# Antibody mutations against a DUF2849 domain-containing protein

The target is a DUF2849 domain-containing protein from Alphaproteobacteria.

Target sequence: MALKIITANKVKNGAVVYLSAEKWSERINDSAVSSSEKEEKKLEEKAKKSVETQVVIDPYLIEVIQKNGNIVPTRYRELIRAKGPTTDPKLKKNN

Starting antibody Fv, numbered sequentially along each chain: VH: EVQLVESGGGLVQPGGSLRLSCATSGYFSSRDVMHWMRQAPGKGLEWVAGILPDNGRTSYADSVKGRFTISVDKSKNTLYLQMNSLRAEDTAVYYCARERLGPLTGGGPLSGVWGQGTLVTVSS VL: DIQMTQSPSSLSASVGDRVTITCRASQDISRYLNWYQQKPGKAPKLLIYYASRLQSGVPSRFSGSGSGTDYTLTISSLQPEDFATYYCQQDRYDQLTFGAGTKVEIK

Structure prediction before any mutation:
Amino acid sequence: MALKIITANKVKNGAVVYLSAEKWSERINDSAVSSSEKEEKKLEEKAKKSVETQVVIDPYLIEVIQKNGNIVPTRYRELIRAKGPTTDPKLKKNN
Amino acid sequence: EVQLVESGGGLVQPGGSLRLSCATSGYFSSRDVMHWMRQAPGKGLEWVAGILPDNGRTSYADSVKGRFTISVDKSKNTLYLQMNSLRAEDTAVYYCARERLGPLTGGGPLSGVWGQGTLVTVSS
Amino acid sequence: DIQMTQSPSSLSASVGDRVTITCRASQDISRYLNWYQQKPGKAPKLLIYYASRLQSGVPSRFSGSGSGTDYTLTISSLQPEDFATYYCQQDRYDQLTFGAGTKVEIK
């Protein structure tokens, strides 16, 4: 039984976001978690509406586990994507 | 479709340095992970390094940590591999590859987009 | 480090044969397992991702299965163009790891 959440990018600023029950959050722990194909499709429909209204682009499901009250992607590249800074070229140059 | 072209390979002495380039025909997506792979003559495939262009985070194989640096120039749509302190065992064809993070049911890792490779020979 | 043990290292088969190649990871990779085909002088080509998903354009005679640490690539009816070396590769962890490869030769 695989748990899944939806990630995407905000149209406005390109930020990595996760679909919560009501909106998109930059915090992965706010994610709405699906545990069935039926729940996955509900999440996908919400994401499709957000694409149609130009809130996000490129939504997709990722597999997660719950560990110590946290939502943790099972694939490392998705974990690192969740931890990435919001990039600002000016700020990135100083570090 | 995106096309990847590696360049910068050649003959170099042990202890030397070389910089490989990988030109991409498209822009880096926020879902892209770029990789360098290599294959020594007559041997199998080995992953070398990866980078997420969106946030600059990198990862390296243990055999190259501290010696190789992966980087991107988003304005030039180019991936680089700076190779320092080269050793004979670094002799290989080097490939760049694009992984697109995406749905489990489509657009899987490495999307099937690899370059054609550039040969690096480390020999006295 | 995740080690990928691939077997056999080589095999010979006839056109039409069913070919099975196995791959074992040193720890759980949760189906984050890819299969590649490589012909001499060419870049590798992705066949299967996420253990069992067929990449676009790959013939349906190729299939993948497995979970946990044990995975299999099957070619249901070997064709002349299937001469190649096949590699498994895990992409769950920080470092990506390939198996040593299986060379498929036609008798």

All structures and binding changes described here are computational predictions, not experimental observations.

## 1. Light Y32D + Y93L

With light Y32D + Y93L, predicted binding is reduced. Light Y32 originally hydrogen-bonds to target E63 and T74 and rests against T74 and R75, while the light Y93 backbone bonds to target R77. The candidate has no reliable pose, but losing the ring and placing an acid near target E63 could both be costly.

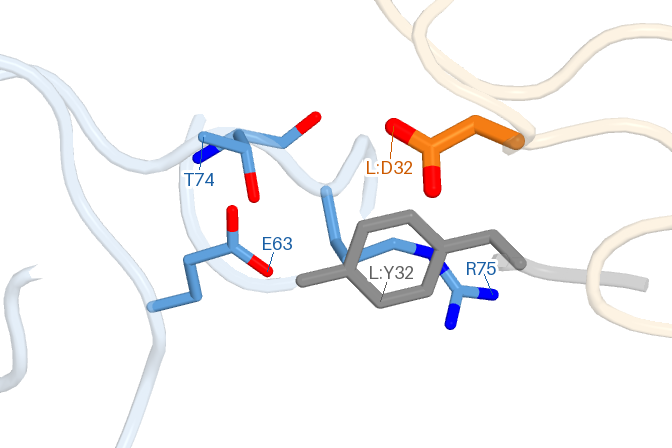
Light Y32D near target E63, T74 and R75, with the old side chain gray, the new one orange and target residues blue. Only one of the repeated predictions is pictured each time, with dashes for its possible hydrogen bonds; the description keeps to bonds found in a majority of the models.

## 2. Heavy L52F + light Q95P

Heavy L52F + light Q95P ranks better and becomes the running best. In CDR-H2, leucine lies against target I80 and R81; phenylalanine also reaches R77, plausibly because a broad ring suits the long arginine side chains. Light position 95 makes no stable contact before or after. The pose shifts, and heavy S30 trades its hydrogen bond with target N9 for bonds with D58. Neither mutation can be credited alone.

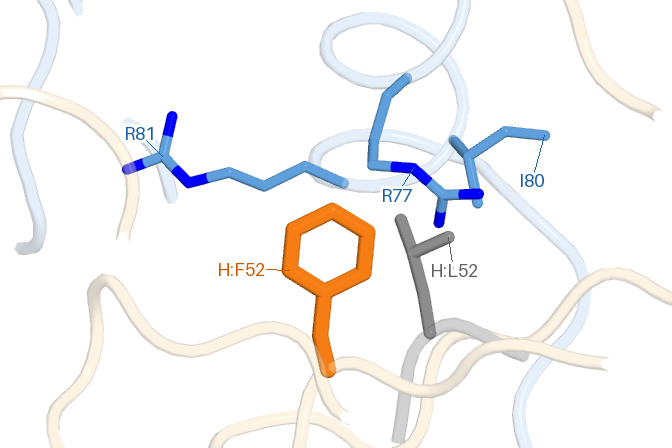
Heavy L52F with target R77, I80 and R81.

## 3. Heavy N55E + light Y93M

Heavy N55E + light Y93M is computed to be unfavorable. Heavy N55 hydrogen-bonds to the target R81 backbone and, through its own backbone, to T86; glutamate merely leans on P85. As the pose moves, heavy G56 also loses its bonds to target T86 and T87. Closer packing of light M93 on target Y76 apparently cannot compensate.

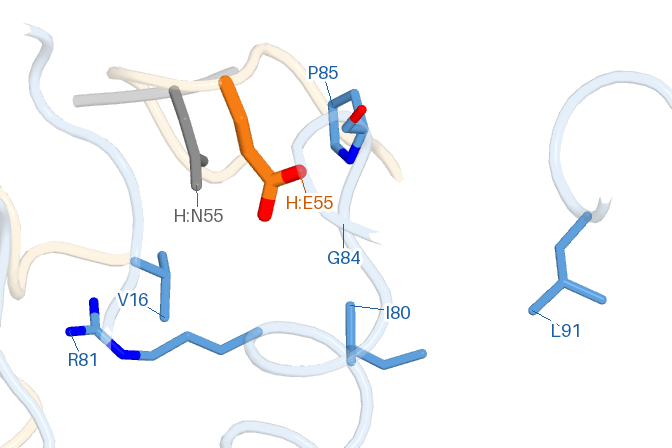
Heavy N55E with target I80, R81, G84 and P85.

## 4. Heavy R57S + T58Y

Heavy R57S + T58Y ranks far lower. Heavy R57 stretches along target I80, R81, K83 and G84 and hydrogen-bonds to the backbone of A82 and G84, whereas serine keeps only the I80 contact. In a shifted pose, heavy Y58 engages target K90 and L91, replacing threonine's backbone bond with P85. Losing arginine's reach around the helix end is a likely cost.

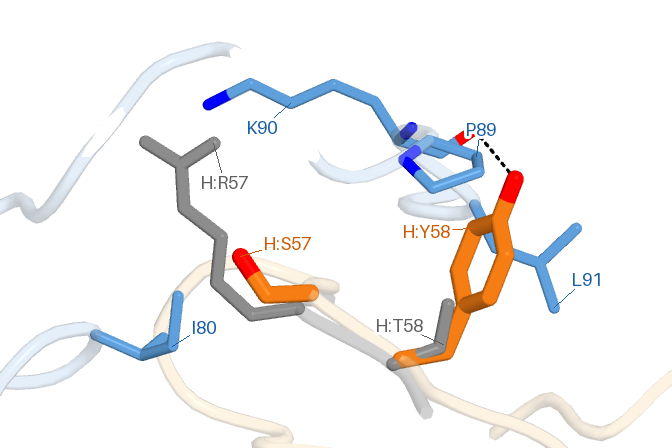
Heavy R57S + T58Y near target I80, K90 and L91, with the old binder laid onto the new pose.

## 5. Heavy D54N + L101F + light Y50D + D94I

Heavy D54N + L101F + light Y50D + D94I is predicted to diminish binding. Heavy N54 gains a bond to the target G14 backbone, and heavy F101 extends leucine's contact with target Y60 to R77 and R81. Light Y50D exchanges a hydrogen bond with target E63 for a salt bridge with R75, while light I94 stays on target Y76 but gives up the R77 salt bridge. The pose shifts, weakening CDR-H1's contact with target D58 and Y60. No single cause stands out.

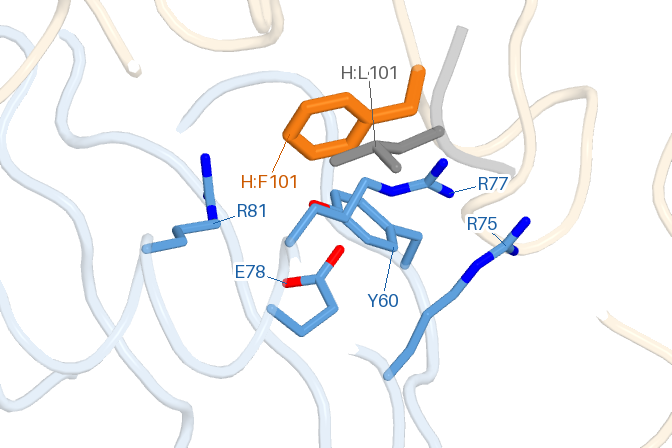
Heavy L101F with target Y60, R77 and R81.

## 6. Heavy F52V + light R92K

Predicted binding is sharply reduced by heavy F52V + light R92K, and no dependable pose emerges. Valine is probably too short to cover target R77, I80 and R81 as phenylalanine does. Lysine keeps the charge of light R92 but may not reproduce its packing and hydrogen bonding at target T74.

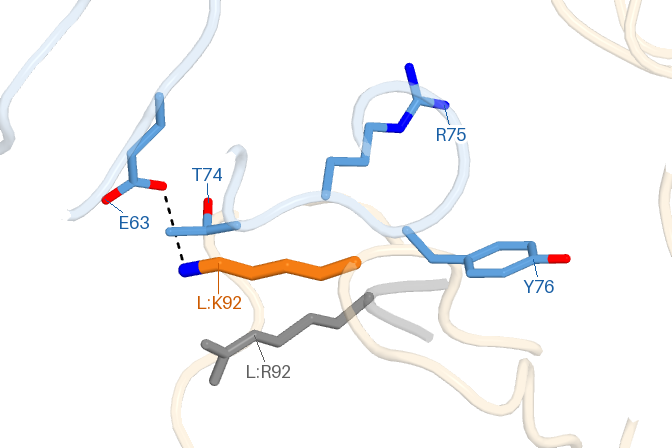
Light R92K with target T74, R75 and Y76.

## 7. Heavy S30G + light D94E

Heavy S30G + light D94E ranks much worse. In the running best, heavy S30 touches target N9 and hydrogen-bonds to D58, while light D94 lies on target Y76 and pairs with R77. One mutation removes a hydroxyl and the other lengthens an acid, but the pose is too uncertain to show which matters.

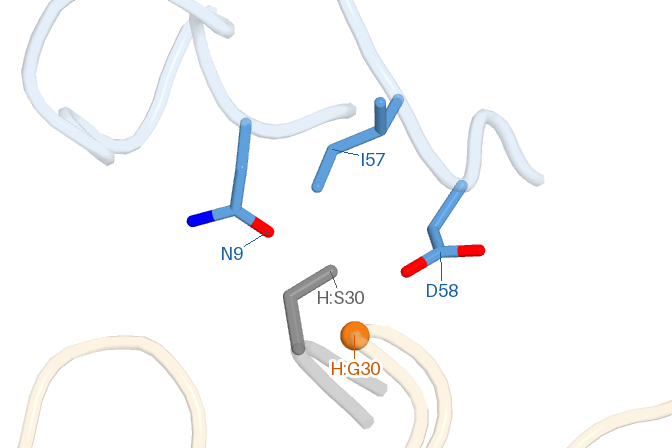
Heavy S30G with target N9, I57 and D58.

## 8. Heavy T105S + light L96Y

The candidate carrying heavy T105S + light L96Y ranks lower. Heavy position 105 loses only a marginal contact with target K4. Light L96 just grazes target R77, whereas tyrosine hydrogen-bonds to R75 and R77. However, light Y32 loses its bond to target E63, and the heavy S30 backbone its bond to D58, suggesting that the new contacts come at the expense of existing ones.

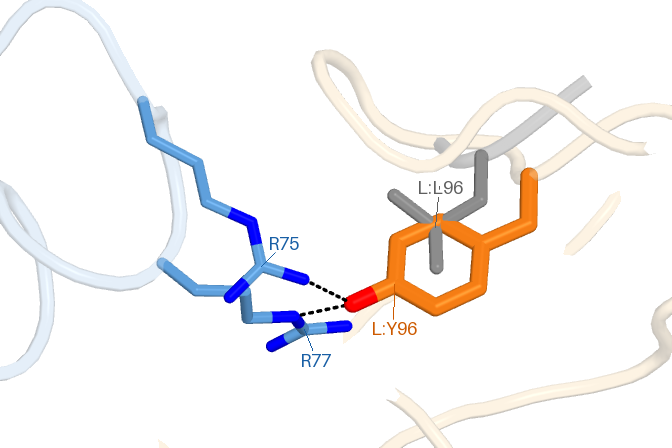
Light L96Y with target R75 and R77.

## 9. Heavy S29N + R31P

Heavy S29N + R31P is computed to be strongly unfavorable, with no trustworthy pose. Heavy S29 hydrogen-bonds to target D58, and heavy R31 rests on D58 and Y60. Proline removes a long, positive side chain beside that aspartate and may also distort CDR-H1, although asparagine could share the blame.

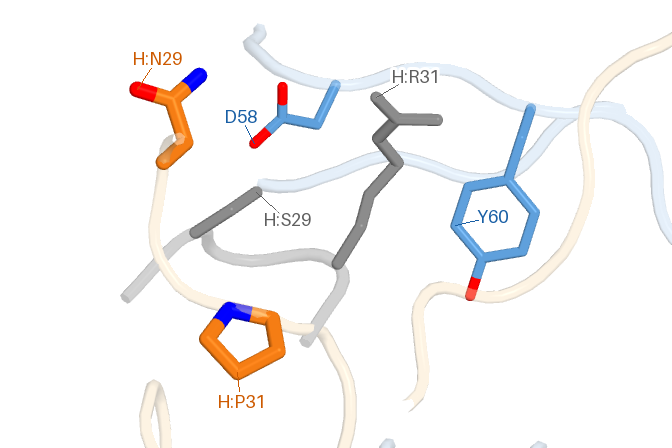
Heavy S29N + R31P near target D58 and Y60, with the variant laid onto the earlier pose.

## 10. Heavy T58N + P103D

Predicted binding is improved by heavy T58N + P103D, which becomes the running best. Heavy position 58 loses its backbone bond with target P85, and heavy D103, like the proline before it, only brushes target Y60. Heavy H35 gains a hydrogen bond to target R77, while heavy G56 loses one to T86. These contacts do not readily explain the gain.

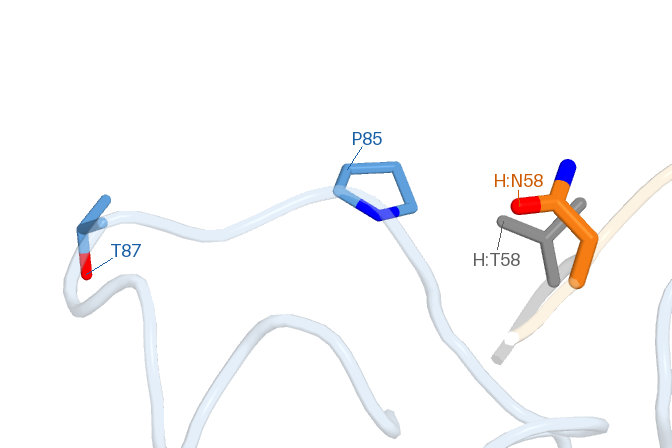
Heavy T58N with target P85 and T87.

## 11. Heavy S29R + L101Y + G102L + light R92E

Heavy S29R + L101Y + G102L + light R92E ranks far worse, and its placement is unresolved. The heavy mutations add bulk near target D58, Y60 and L61, where there may be little room. Light R92E reverses the charge of a residue that bonds to the target backbone at T74 and Y76. Their effects cannot be separated.

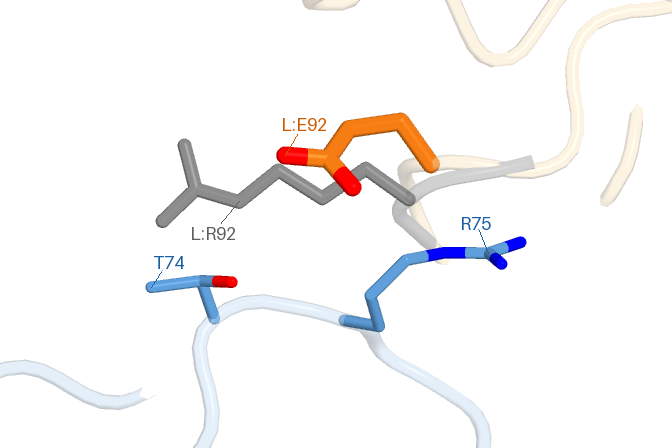
Light R92E with target T74 and R75.

## 12. Heavy F52S + light Y50R

Heavy F52S + light Y50R is predicted to diminish binding greatly. Serine removes the ring covering target R77, I80 and R81, and arginine replaces a tyrosine that hydrogen-bonds to target E63. No credible pose results. As in candidate 6, a smaller heavy residue 52 accompanies a large loss, though again alongside another mutation.

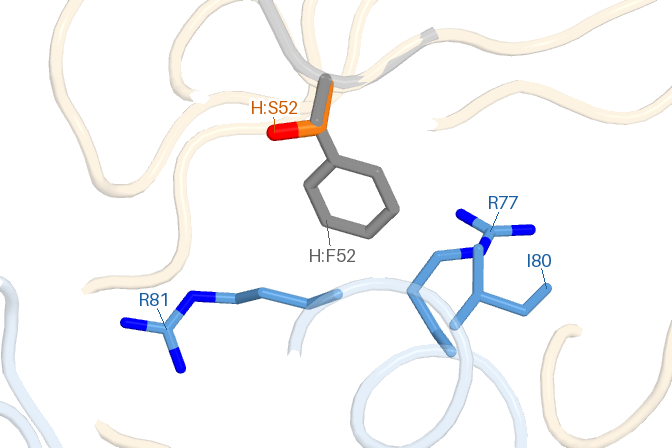
Heavy F52S near target R77, I80 and R81, with the variant laid onto the earlier pose.

## 13. Heavy L101A + G102M

With heavy L101A + G102M, predicted binding is much reduced. Alanine still meets target Y60, but with less hydrophobic surface, and methionine gains no firm contact over glycine. Light Y50 loses its bond to target E63, and light Y32 its packing on T74. Altering this part of CDR-H3 may therefore disturb how the light chain sits.

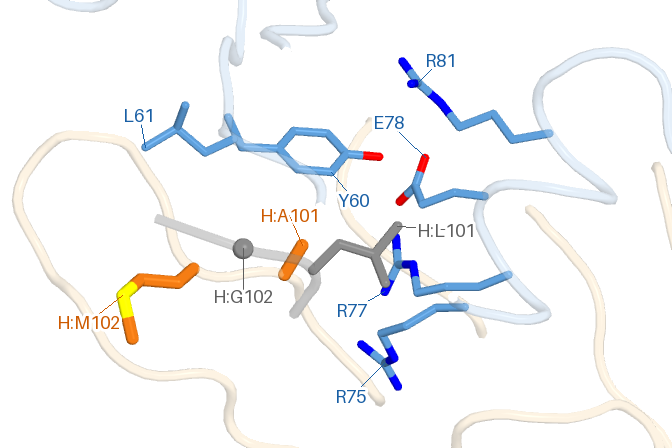
Heavy L101A + G102M with target Y60, L61 and R77.

## 14. Heavy S30G + V33I

Heavy S30G + V33I leaves predicted binding essentially unchanged, and the running best stands. Glycine bonds to target D58 through its backbone, and isoleucine rests on target R77 as valine does. Light D94 loses its salt bridge with that arginine at no evident net cost. Heavy S30G is tolerated here, which casts suspicion on light D94E in candidate 7, although the backgrounds differ.

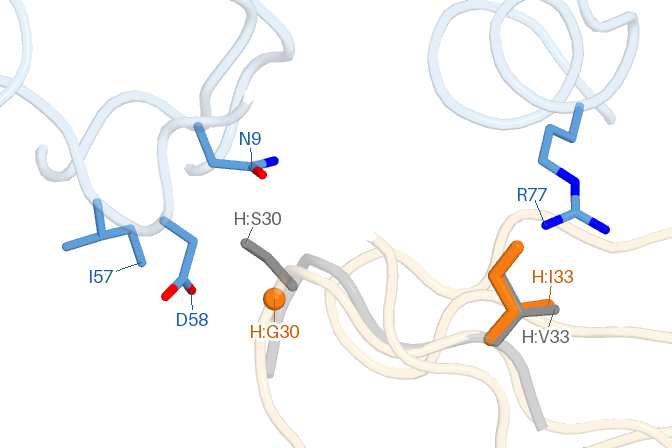
Heavy S30G + V33I with target N9, D58 and R77.

## 15. Heavy D54S + N58T + S111I + light D94L

Heavy D54S + N58T + S111I + light D94L ranks far higher and becomes the running best. Heavy S54 remains peripheral, near target N9, and heavy position 111 has no stable contact either way. Restoring heavy T58 recovers the backbone bond with target P85. Light L94 gives up the salt bridge with target R77 but offers Y76 a hydrophobic partner. In CDR-H3, heavy D103 now pairs backbone to backbone with target L61, and heavy L104 settles against target I6 and A47. This added packing may underlie the gain, but no single mutation can claim it.

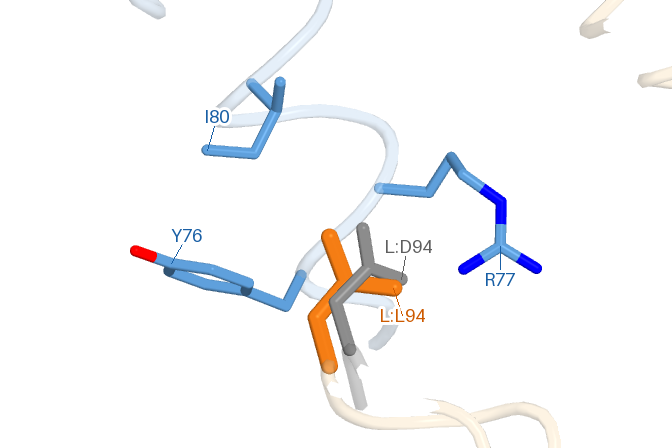
Light D94L with target Y76, R77 and I80.

## What the target wants from a binder

Candidate 15 is the overall best and ranks far above the start, with a confidently predicted interface. It carries heavy L52F + D54S + P103D + S111I and light D94L + Q95P.

Final sequence: VH: EVQLVESGGGLVQPGGSLRLSCATSGYFSSRDVMHWMRQAPGKGLEWVAGIFPSNGRTSYADSVKGRFTISVDKSKNTLYLQMNSLRAEDTAVYYCARERLGDLTGGGPLIGVWGQGTLVTVSS VL: DIQMTQSPSSLSASVGDRVTITCRASQDISRYLNWYQQKPGKAPKLLIYYASRLQSGVPSRFSGSGSGTDYTLTISSLQPEDFATYYCQQDRYLPLTFGAGTKVEIK

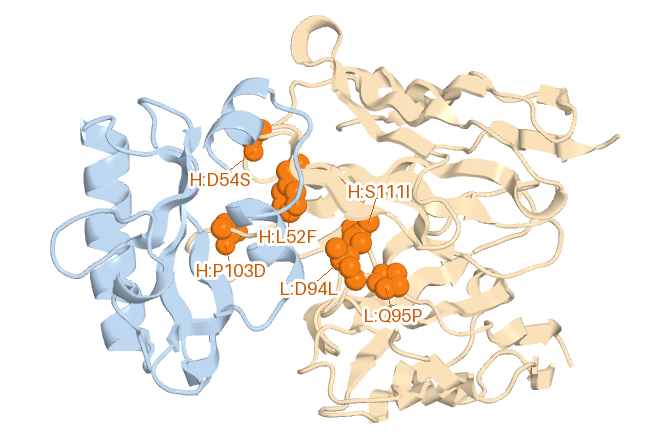
The final complex, with the target pale blue, the binder pale orange and side chains that differ from the start as orange spheres.

The predictions favor an aromatic ring at heavy 52 against target R77, I80 and R81. Beside it, heavy N55 and the long R57 supply hydrogen bonds around the helix end, while the backbones of heavy G56 and T58 engage target P85 to T87.

Target R75 and R77 are met by the acids heavy E99 and light D91, neither of which was varied. Light position 94 need not be acidic, since leucine on target Y76 fits the best design. Light Y32 and Y50 offer hydroxyls to target E63, and light R92 holds the backbone at T74 and Y76.

Around target D58 and Y60, the favored design keeps a small heavy residue 30, the long R31 and the hydrophobic L101. Heavy L104 covers a neighboring patch that includes target I6, A47 and P59.

The predictions argue against shrinking heavy 52 or 57, placing proline at heavy 31, enlarging heavy G102, or replacing light Y32, Y50 or R92. Each caution rests on combined mutations, so it is a tendency rather than an isolated effect.